User: The target is a HicB family antitoxin of a type II toxin-antitoxin system, from the FCB group.

Target sequence: MYKYPMQLYWSEDDDAFIVEVPDLPGCAADGPTPEEAVKEAQAAIDRWLWVAREEGWKIPECSSRPLQTAS

Starting nanobody, numbered sequentially along the chain: QVKLEESGGGLVQAGGSLRLSCAASERLFHNYDMAWFRQAPGAEREFVAVIIWIPPKTYYADSVKGRFTISRDNAKVTVYLQMNNLKREDTAVYFCAVIPLGEDPLNEEEYDYWGQGTQVTVSS

Predicted starting complex, target first:
Amino acid sequence: MYKYPMQLYWSEDDDAFIVEVPDLPGCAADGPTPEEAVKEAQAAIDRWLWVAREEGWKIPECSSRPLQTAS
Amino acid sequence: QVKLEESGGGLVQAGGSLRLSCAASERLFHNYDMAWFRQAPGAEREFVAVIIWIPPKTYYADSVKGRFTISRDNAKVTVYLQMNNLKREDTAVYFCAVIPLGEDPLNEEEYDYWGQGTQVTVSS
Repeated sequence: MYKYPMQLYWSEDDDAFIVEVPDLPGCAADGPTPEEAVKEAQAAIDRWLWVAREEGWKIPECSSRPLQTAS
Repeated sequence: QVKLEESGGGLVQAGGSLRLSCAASERLFHNYDMAWFRQAPGAEREFVAVIIWIPPKTYYADSVKGRFTISRDNAKVTVYLQMNNLKREDTAVYFCAVIPLGEDPLNEEEYDYWGQGTQVTVSS
């Protein structure tokens, strides 16, 4: 299970829910419901990482860490 | 419910070129990659090329590298296969196919939707 943060929102232009994965440049998915869009986003992460391994790219770190130390 | 229709096949002399097209019945969003496979008479169907949407990458079978180019229109409705310097060995029925993300794009068994195929015949 991936721990990359996701941004879920409704897009009027696409008439669909969009999930974007900011830590993976360009990685996004869509669906007619929030649940389906998140499911498709996990598949999009799988493909992005598959390409990264094929190309020998460094796997981006997850940005999902909670706020630290500023308190 | 994606339907795929190939076109552009035909008879061509060795050394010639053809451009195959595959139109999807509806816009493909981020959820699919598109590929070409081919099957010669008496042979198993084989991978030719795939275009990965995100991140944008293309992959080719060794037998066609440098001669074939896969591309996709901006609307994500049509995929093309530009075939240059054609050889007799390229004679086959060419199939367009789409695969949901998350599967192995090089594995024929993972592809959900297939076109009917278009014949390419290369004469010597």

Reply: All structures and binding effects discussed here are computed predictions, not measurements.

User: What does I52M+I99Y do to the binder?

Reply: Predicted affinity falls, so the starting sequence remains the working design. Binder Ile52 in CDR2 rests against target Arg47 and Val51, while Ile99 in CDR3 only grazes Arg47. The mutant cannot be placed reliably, so crowding by the longer side chains is just one possibility.

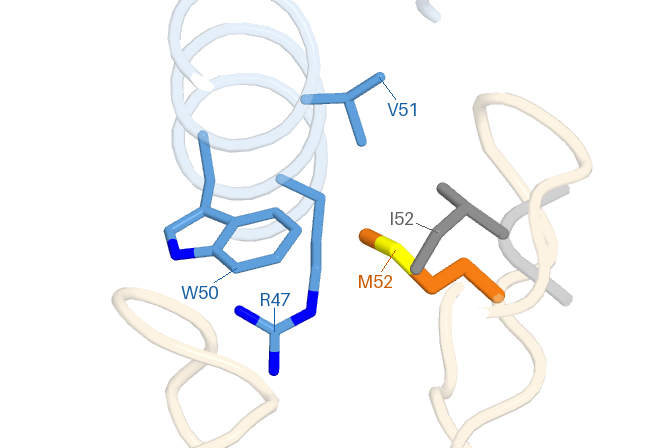
I52M near target Arg47, Trp50 and Val51, with the old side chain gray, the new one orange and target residues blue. Dashes in these pictures mark polar contacts in a single prediction; some don't hold up in repeat predictions, and the text doesn't count them.

User: What about P55F+Y59K, both in CDR2?

Reply: This design underperforms in silico and is dropped. Binder Pro55 nestles among target Trp48, Val51 and Trp57, while Tyr59 lies against target Trp50 and Glu54 and hydrogen-bonds to Glu55. The new geometry is uncertain, but phenylalanine may fit poorly, or lysine may miss tyrosine's ring contacts.

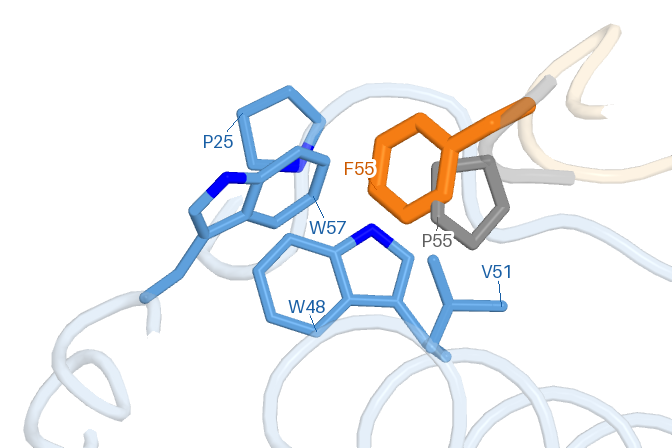
P55F with target Pro25, Trp48, Val51 and Trp57.

User: And P55D+P105L?

Reply: It is predicted to bind more weakly, so both prolines stay. Binder Pro105 in CDR3 sits against target Arg47 and Trp50. No dependable pose emerges, but aspartate would bring charge into Pro55's hydrophobic patch, and losing either proline could loosen a loop.

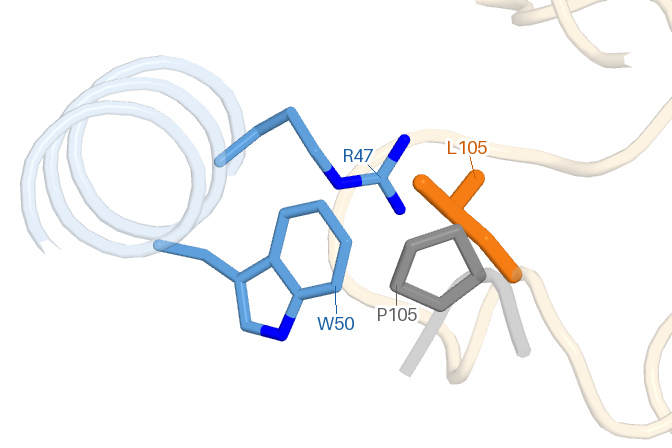
P105L beside target Arg47 and Trp50.

User: How does N31K+D104M fare?

Reply: The pair is predicted to be tolerated, with essentially no change, and is not kept. In CDR1, binder Asn31 hydrogen-bonds to the target's Asp30 backbone and touches Glu40, whereas lysine only brushes Asp30. In CDR3, Met104 settles against target Trp50, which Asp104 hardly reaches. The loss and gain may cancel.

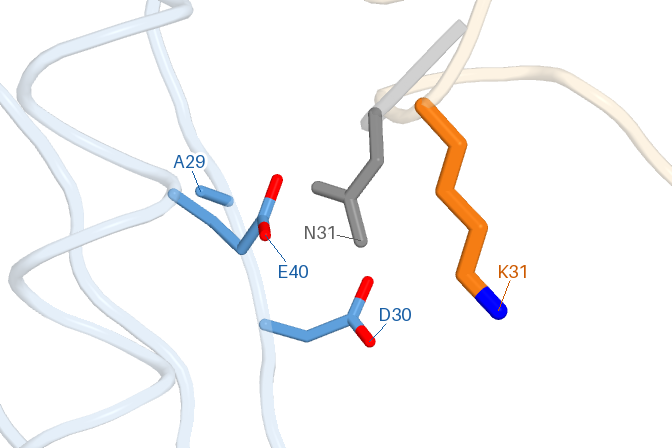
N31K with target Ala29, Asp30 and Glu40.

User: What happens with H30R+G102S?

Reply: Predicted affinity rises, and this becomes the working design. Binder His30 in CDR1 scarcely meets target Asp30, but the longer, positive arginine forms a salt bridge with it. In CDR3, Ser102 leans on target Ala43 in place of glycine's backbone hydrogen bond, and the backbones of binder Pro100 and Leu101 gain hydrogen bonds to target Arg47. Either mutation could be responsible.

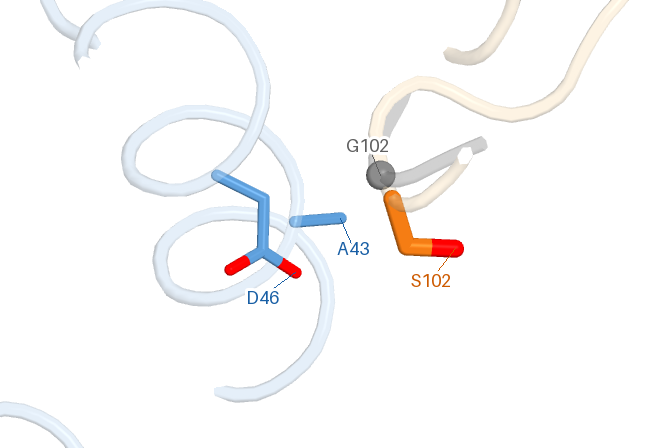
G102S near target Ala43 and Asp46.

User: What does I52L+L101E do on that background?

Reply: It brings a large predicted loss and is discarded. Binder Leu101 in CDR3 covers target Ala43, Ala44 and Arg47, and Ile52 also touches Arg47. There is no trustworthy model of the new complex, though a charged glutamate plausibly suits the two alanines poorly, and leucine's different branching at 52 may matter too.

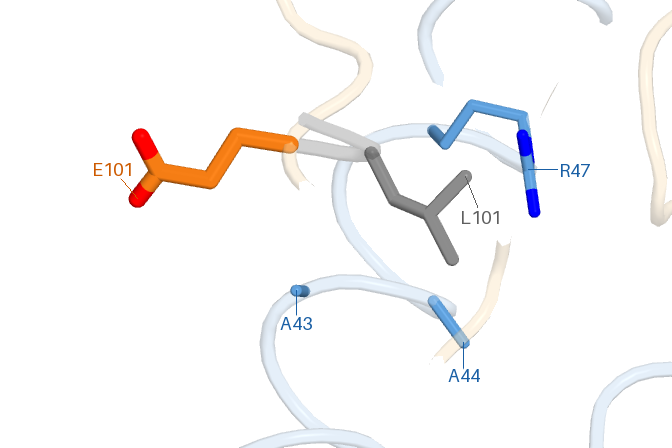
L101E with target Ala43, Ala44 and Arg47.

User: How about D33E+K57Q?

Reply: Predicted affinity falls sharply, so neither is kept. Binder Asp33 in CDR1 forms a salt bridge with target Arg47; glutamate touches Arg47 but loses the bridge, suggesting that length matters as well as charge. In CDR2, neutral Gln57 still meets target Val51 and Glu55 but lacks lysine's salt bridge to Glu55 and contact with Trp57. Binder Leu101 also loses its hydrogen bond to the Arg47 backbone, and Asp104 its packing against target Trp50.

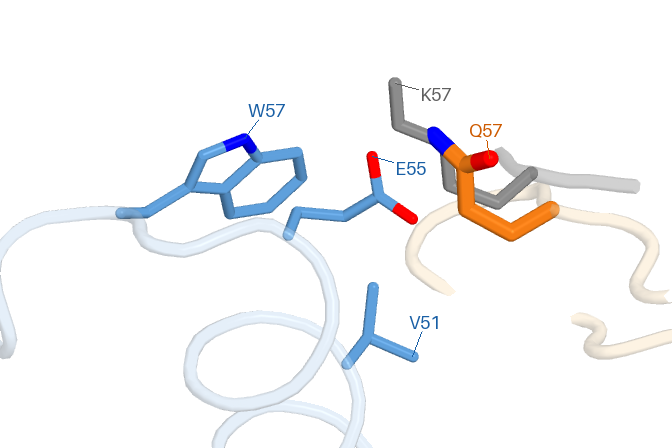
K57Q beside target Val51, Glu55 and Trp57.

User: And I54L+L101F?

Reply: This design is predicted to bind far more weakly and is set aside. Binder Ile54 in CDR2 touches Gly26 in a target loop, while Leu101 lies against a target helix. A rigid phenylalanine ring may fit badly there, but without a reliable pose the cause stays open.

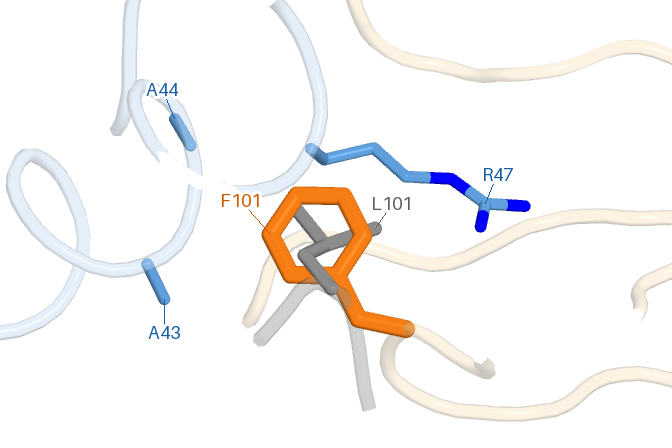
L101F near target Ala43, Ala44 and Arg47.

User: What comes of I99E+P105W?

Reply: The pair is predicted to be severely damaging and is dropped. Binder Ile99 and Pro105 both border target Arg47, with Pro105 also against Trp50. The mutant's placement is unresolved. Glutamate could in principle pair with arginine, but a poorly placed charge or tryptophan's bulk may disrupt CDR3.

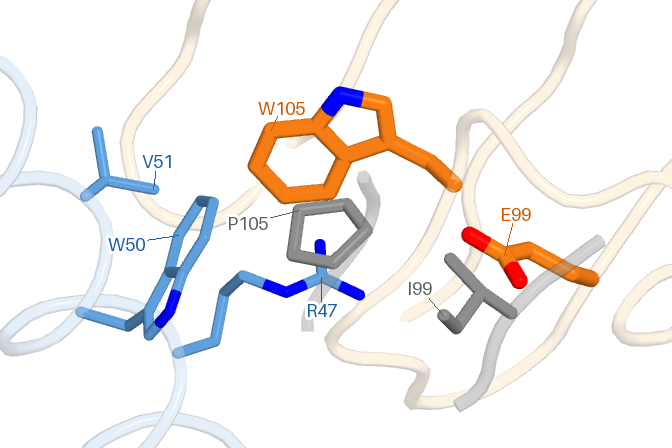
I99E+P105W with target Arg47, Trp50 and Val51.

User: What about L101N+D104E?

Reply: It underperforms the working design in silico and is not adopted. Binder Asn101 still touches target Ala43 and Arg47 but loses Ala44 and the hydrogen bond to the Arg47 backbone. Glu104 keeps aspartate's hydrogen bond to target Trp50 without lying against it. Looser packing at either position could explain the result.

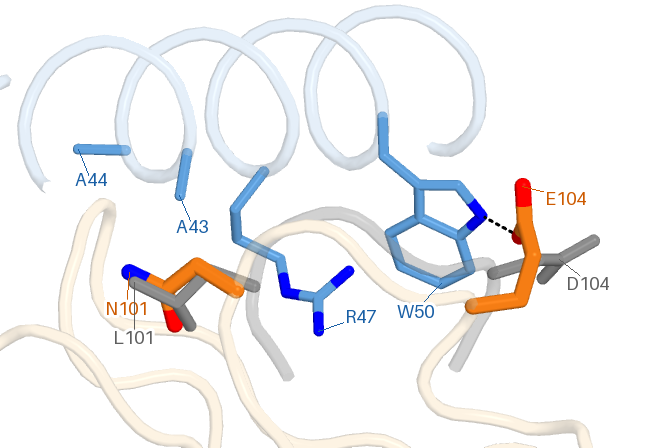
L101N+D104E with target Ala43, Ala44, Arg47 and Trp50.

User: How does L106Y+D112A, both in CDR3, compare?

Reply: It is predicted to bind more tightly and becomes the working design. Binder Tyr106 contacts target Trp50 as leucine does, and an aromatic ring may complement tryptophan better. Neither aspartate nor alanine at binder position 112 has a lasting target contact, so the contacts alone do not explain the gain.

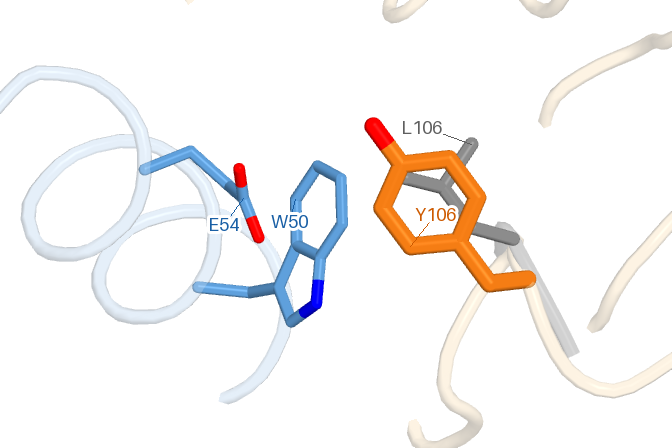
L106Y beside target Trp50 and Glu54.

User: What is the effect of N31R+P100G?

Reply: A large predicted loss, so the working design stands. Binder Asn31 has no stable contact at this stage, and arginine adds a salt bridge to target Asp30, while binder Ser102 picks up target Asp46. However, Gly100 in CDR3 loses proline's backbone hydrogen bond to target Arg47, perhaps because the flexible glycine no longer holds the loop in shape.

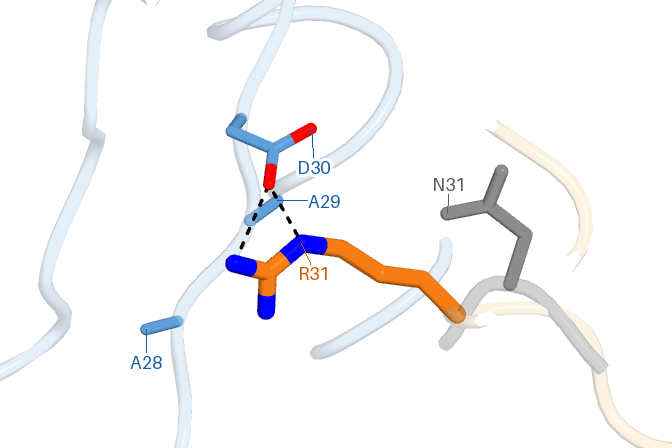
N31R with target Ala28, Ala29 and Asp30.

User: And N31R+W53R?

Reply: This one outperforms the working design in silico and replaces it. Binder Arg31 forms salt bridges with target Asp30 and Glu40 and hydrogen-bonds to the Asp30 backbone. Binder Asp33 loses some packing against target Arg47 but keeps its salt bridge. Position 53 in CDR2 has no persistent target contact before or after, so Arg31, here with Pro100 intact, is the likelier contributor, though it is never tested alone.

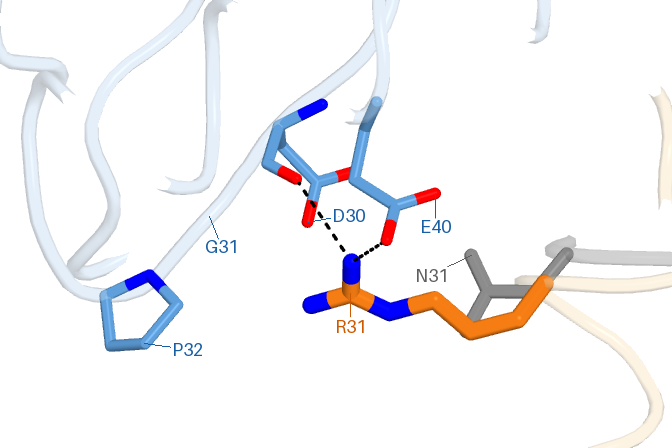
N31R with target Asp30, Gly31, Pro32 and Glu40.

User: What does P100Y+D104S do?

Reply: Predicted affinity falls steeply, and the pair is discarded. Binder Tyr100 hydrogen-bonds to target Glu40 but gives up the backbone bond to Arg47, and Ser104 loses the bond to target Trp50. Binder Ile52 and Lys57 also let go of target Val51 and Trp57, respectively, and Leu101 loses its bond to the Arg47 backbone, suggesting a wider shift.

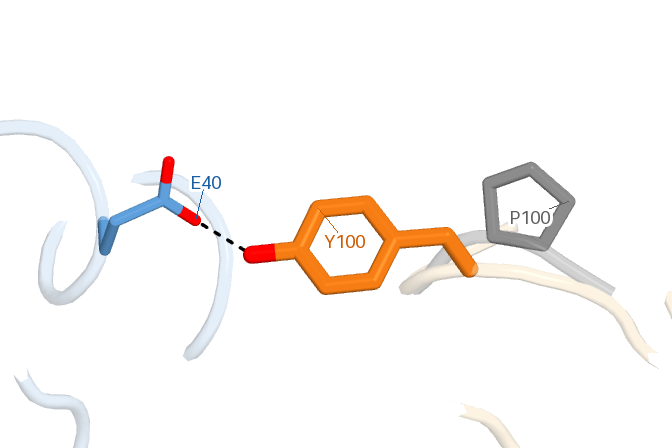
P100Y near target Glu40, with the old binder overlaid on the new pose.

User: How about Y59S+L101V?

Reply: It underperforms badly in silico and is not kept. Both mutations shorten binder side chains that lie on the target: Tyr59 on Trp50 and Glu54, and Leu101 on Ala43, Ala44 and Arg47. Lost reach is a reasonable guess, though no convincing pose is available to support it.

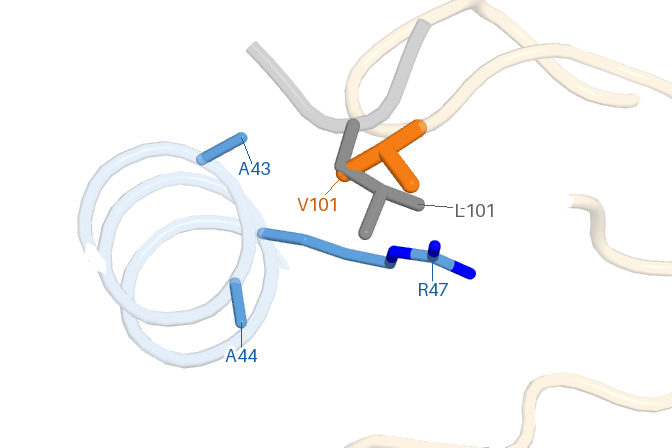
L101V beside target Ala43, Ala44 and Arg47.

User: What happens with D33L+K57R?

Reply: Much weaker binding is predicted, so the working design is unchanged. Leucine cannot reproduce binder Asp33's salt bridge to target Arg47. Arginine keeps Lys57's charge but may fit differently among target Val51, Glu55 and Trp57. The modelled complex is too uncertain to show the new contacts.

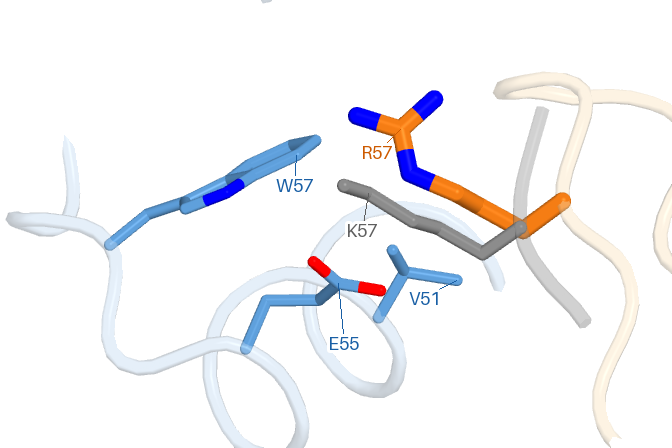
K57R with target Val51, Glu55 and Trp57.

User: And P100R+L101M?

Reply: The result is a predicted loss, and neither is carried forward. Binder Arg100 keeps the backbone hydrogen bond to target Arg47 and adds a salt bridge to Glu40, Met101 preserves leucine's contacts, and binder Asp33 regains packing against Arg47. These contacts do not account for the loss; greater flexibility is one possible cost.

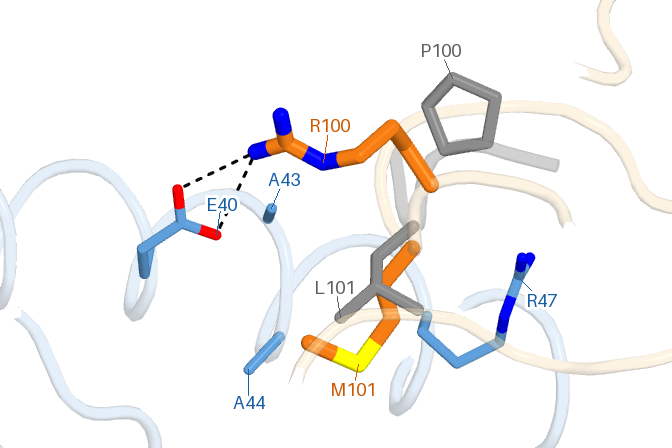
P100R+L101M with target Glu40, Ala43, Ala44 and Arg47.

User: Which design comes out best overall?

Reply: The one carrying H30R+N31R+W53R+G102S+L106Y+D112A. It is predicted to bind far more tightly than the start, with moderate confidence in its modelled interface.

Its sequence is: QVKLEESGGGLVQAGGSLRLSCAASERLFRRYDMAWFRQAPGAEREFVAVIIRIPPKTYYADSVKGRFTISRDNAKVTVYLQMNNLKREDTAVYFCAVIPLSEDPYNEEEYAYWGQGTQVTVSS

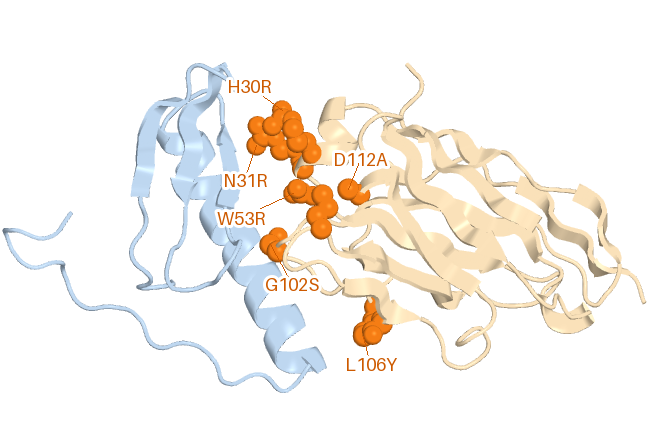
The whole final complex, with the target pale blue, the binder pale orange and side chains that differ from the start as orange spheres.

User: What does this target want from a binder?

Reply: The predictions favor a hydrophobic grip on the helical surface around target Arg47 and Trp50, flanked by matched charges. Binder Arg30 and Arg31 supply long, positive side chains for target Asp30, with Arg31 also reaching Glu40. The binder's short, acidic Asp33 pairs with target Arg47, and its Lys57 with target Glu55.

In CDR2, the favored binder has compact, nonpolar Ile52, Ile54 and Pro55 and an aromatic Tyr59. In CDR3, it keeps a rigid Pro100 and an aliphatic Leu101 over target Ala43 and Ala44, and their backbones join that of binder Glu103 in hydrogen-bonding to target Arg47. Binder Asp104, Pro105 and Tyr106 offer target Trp50 a hydrogen bond and rings to rest against.

The predictions argue against replacing the interface prolines, disturbing the salt bridges of binder Asp33 and Lys57, removing the Tyr59 ring, or changing the shape or polarity of Leu101. Because the mutations all come in pairs, each single-position preference remains an inference.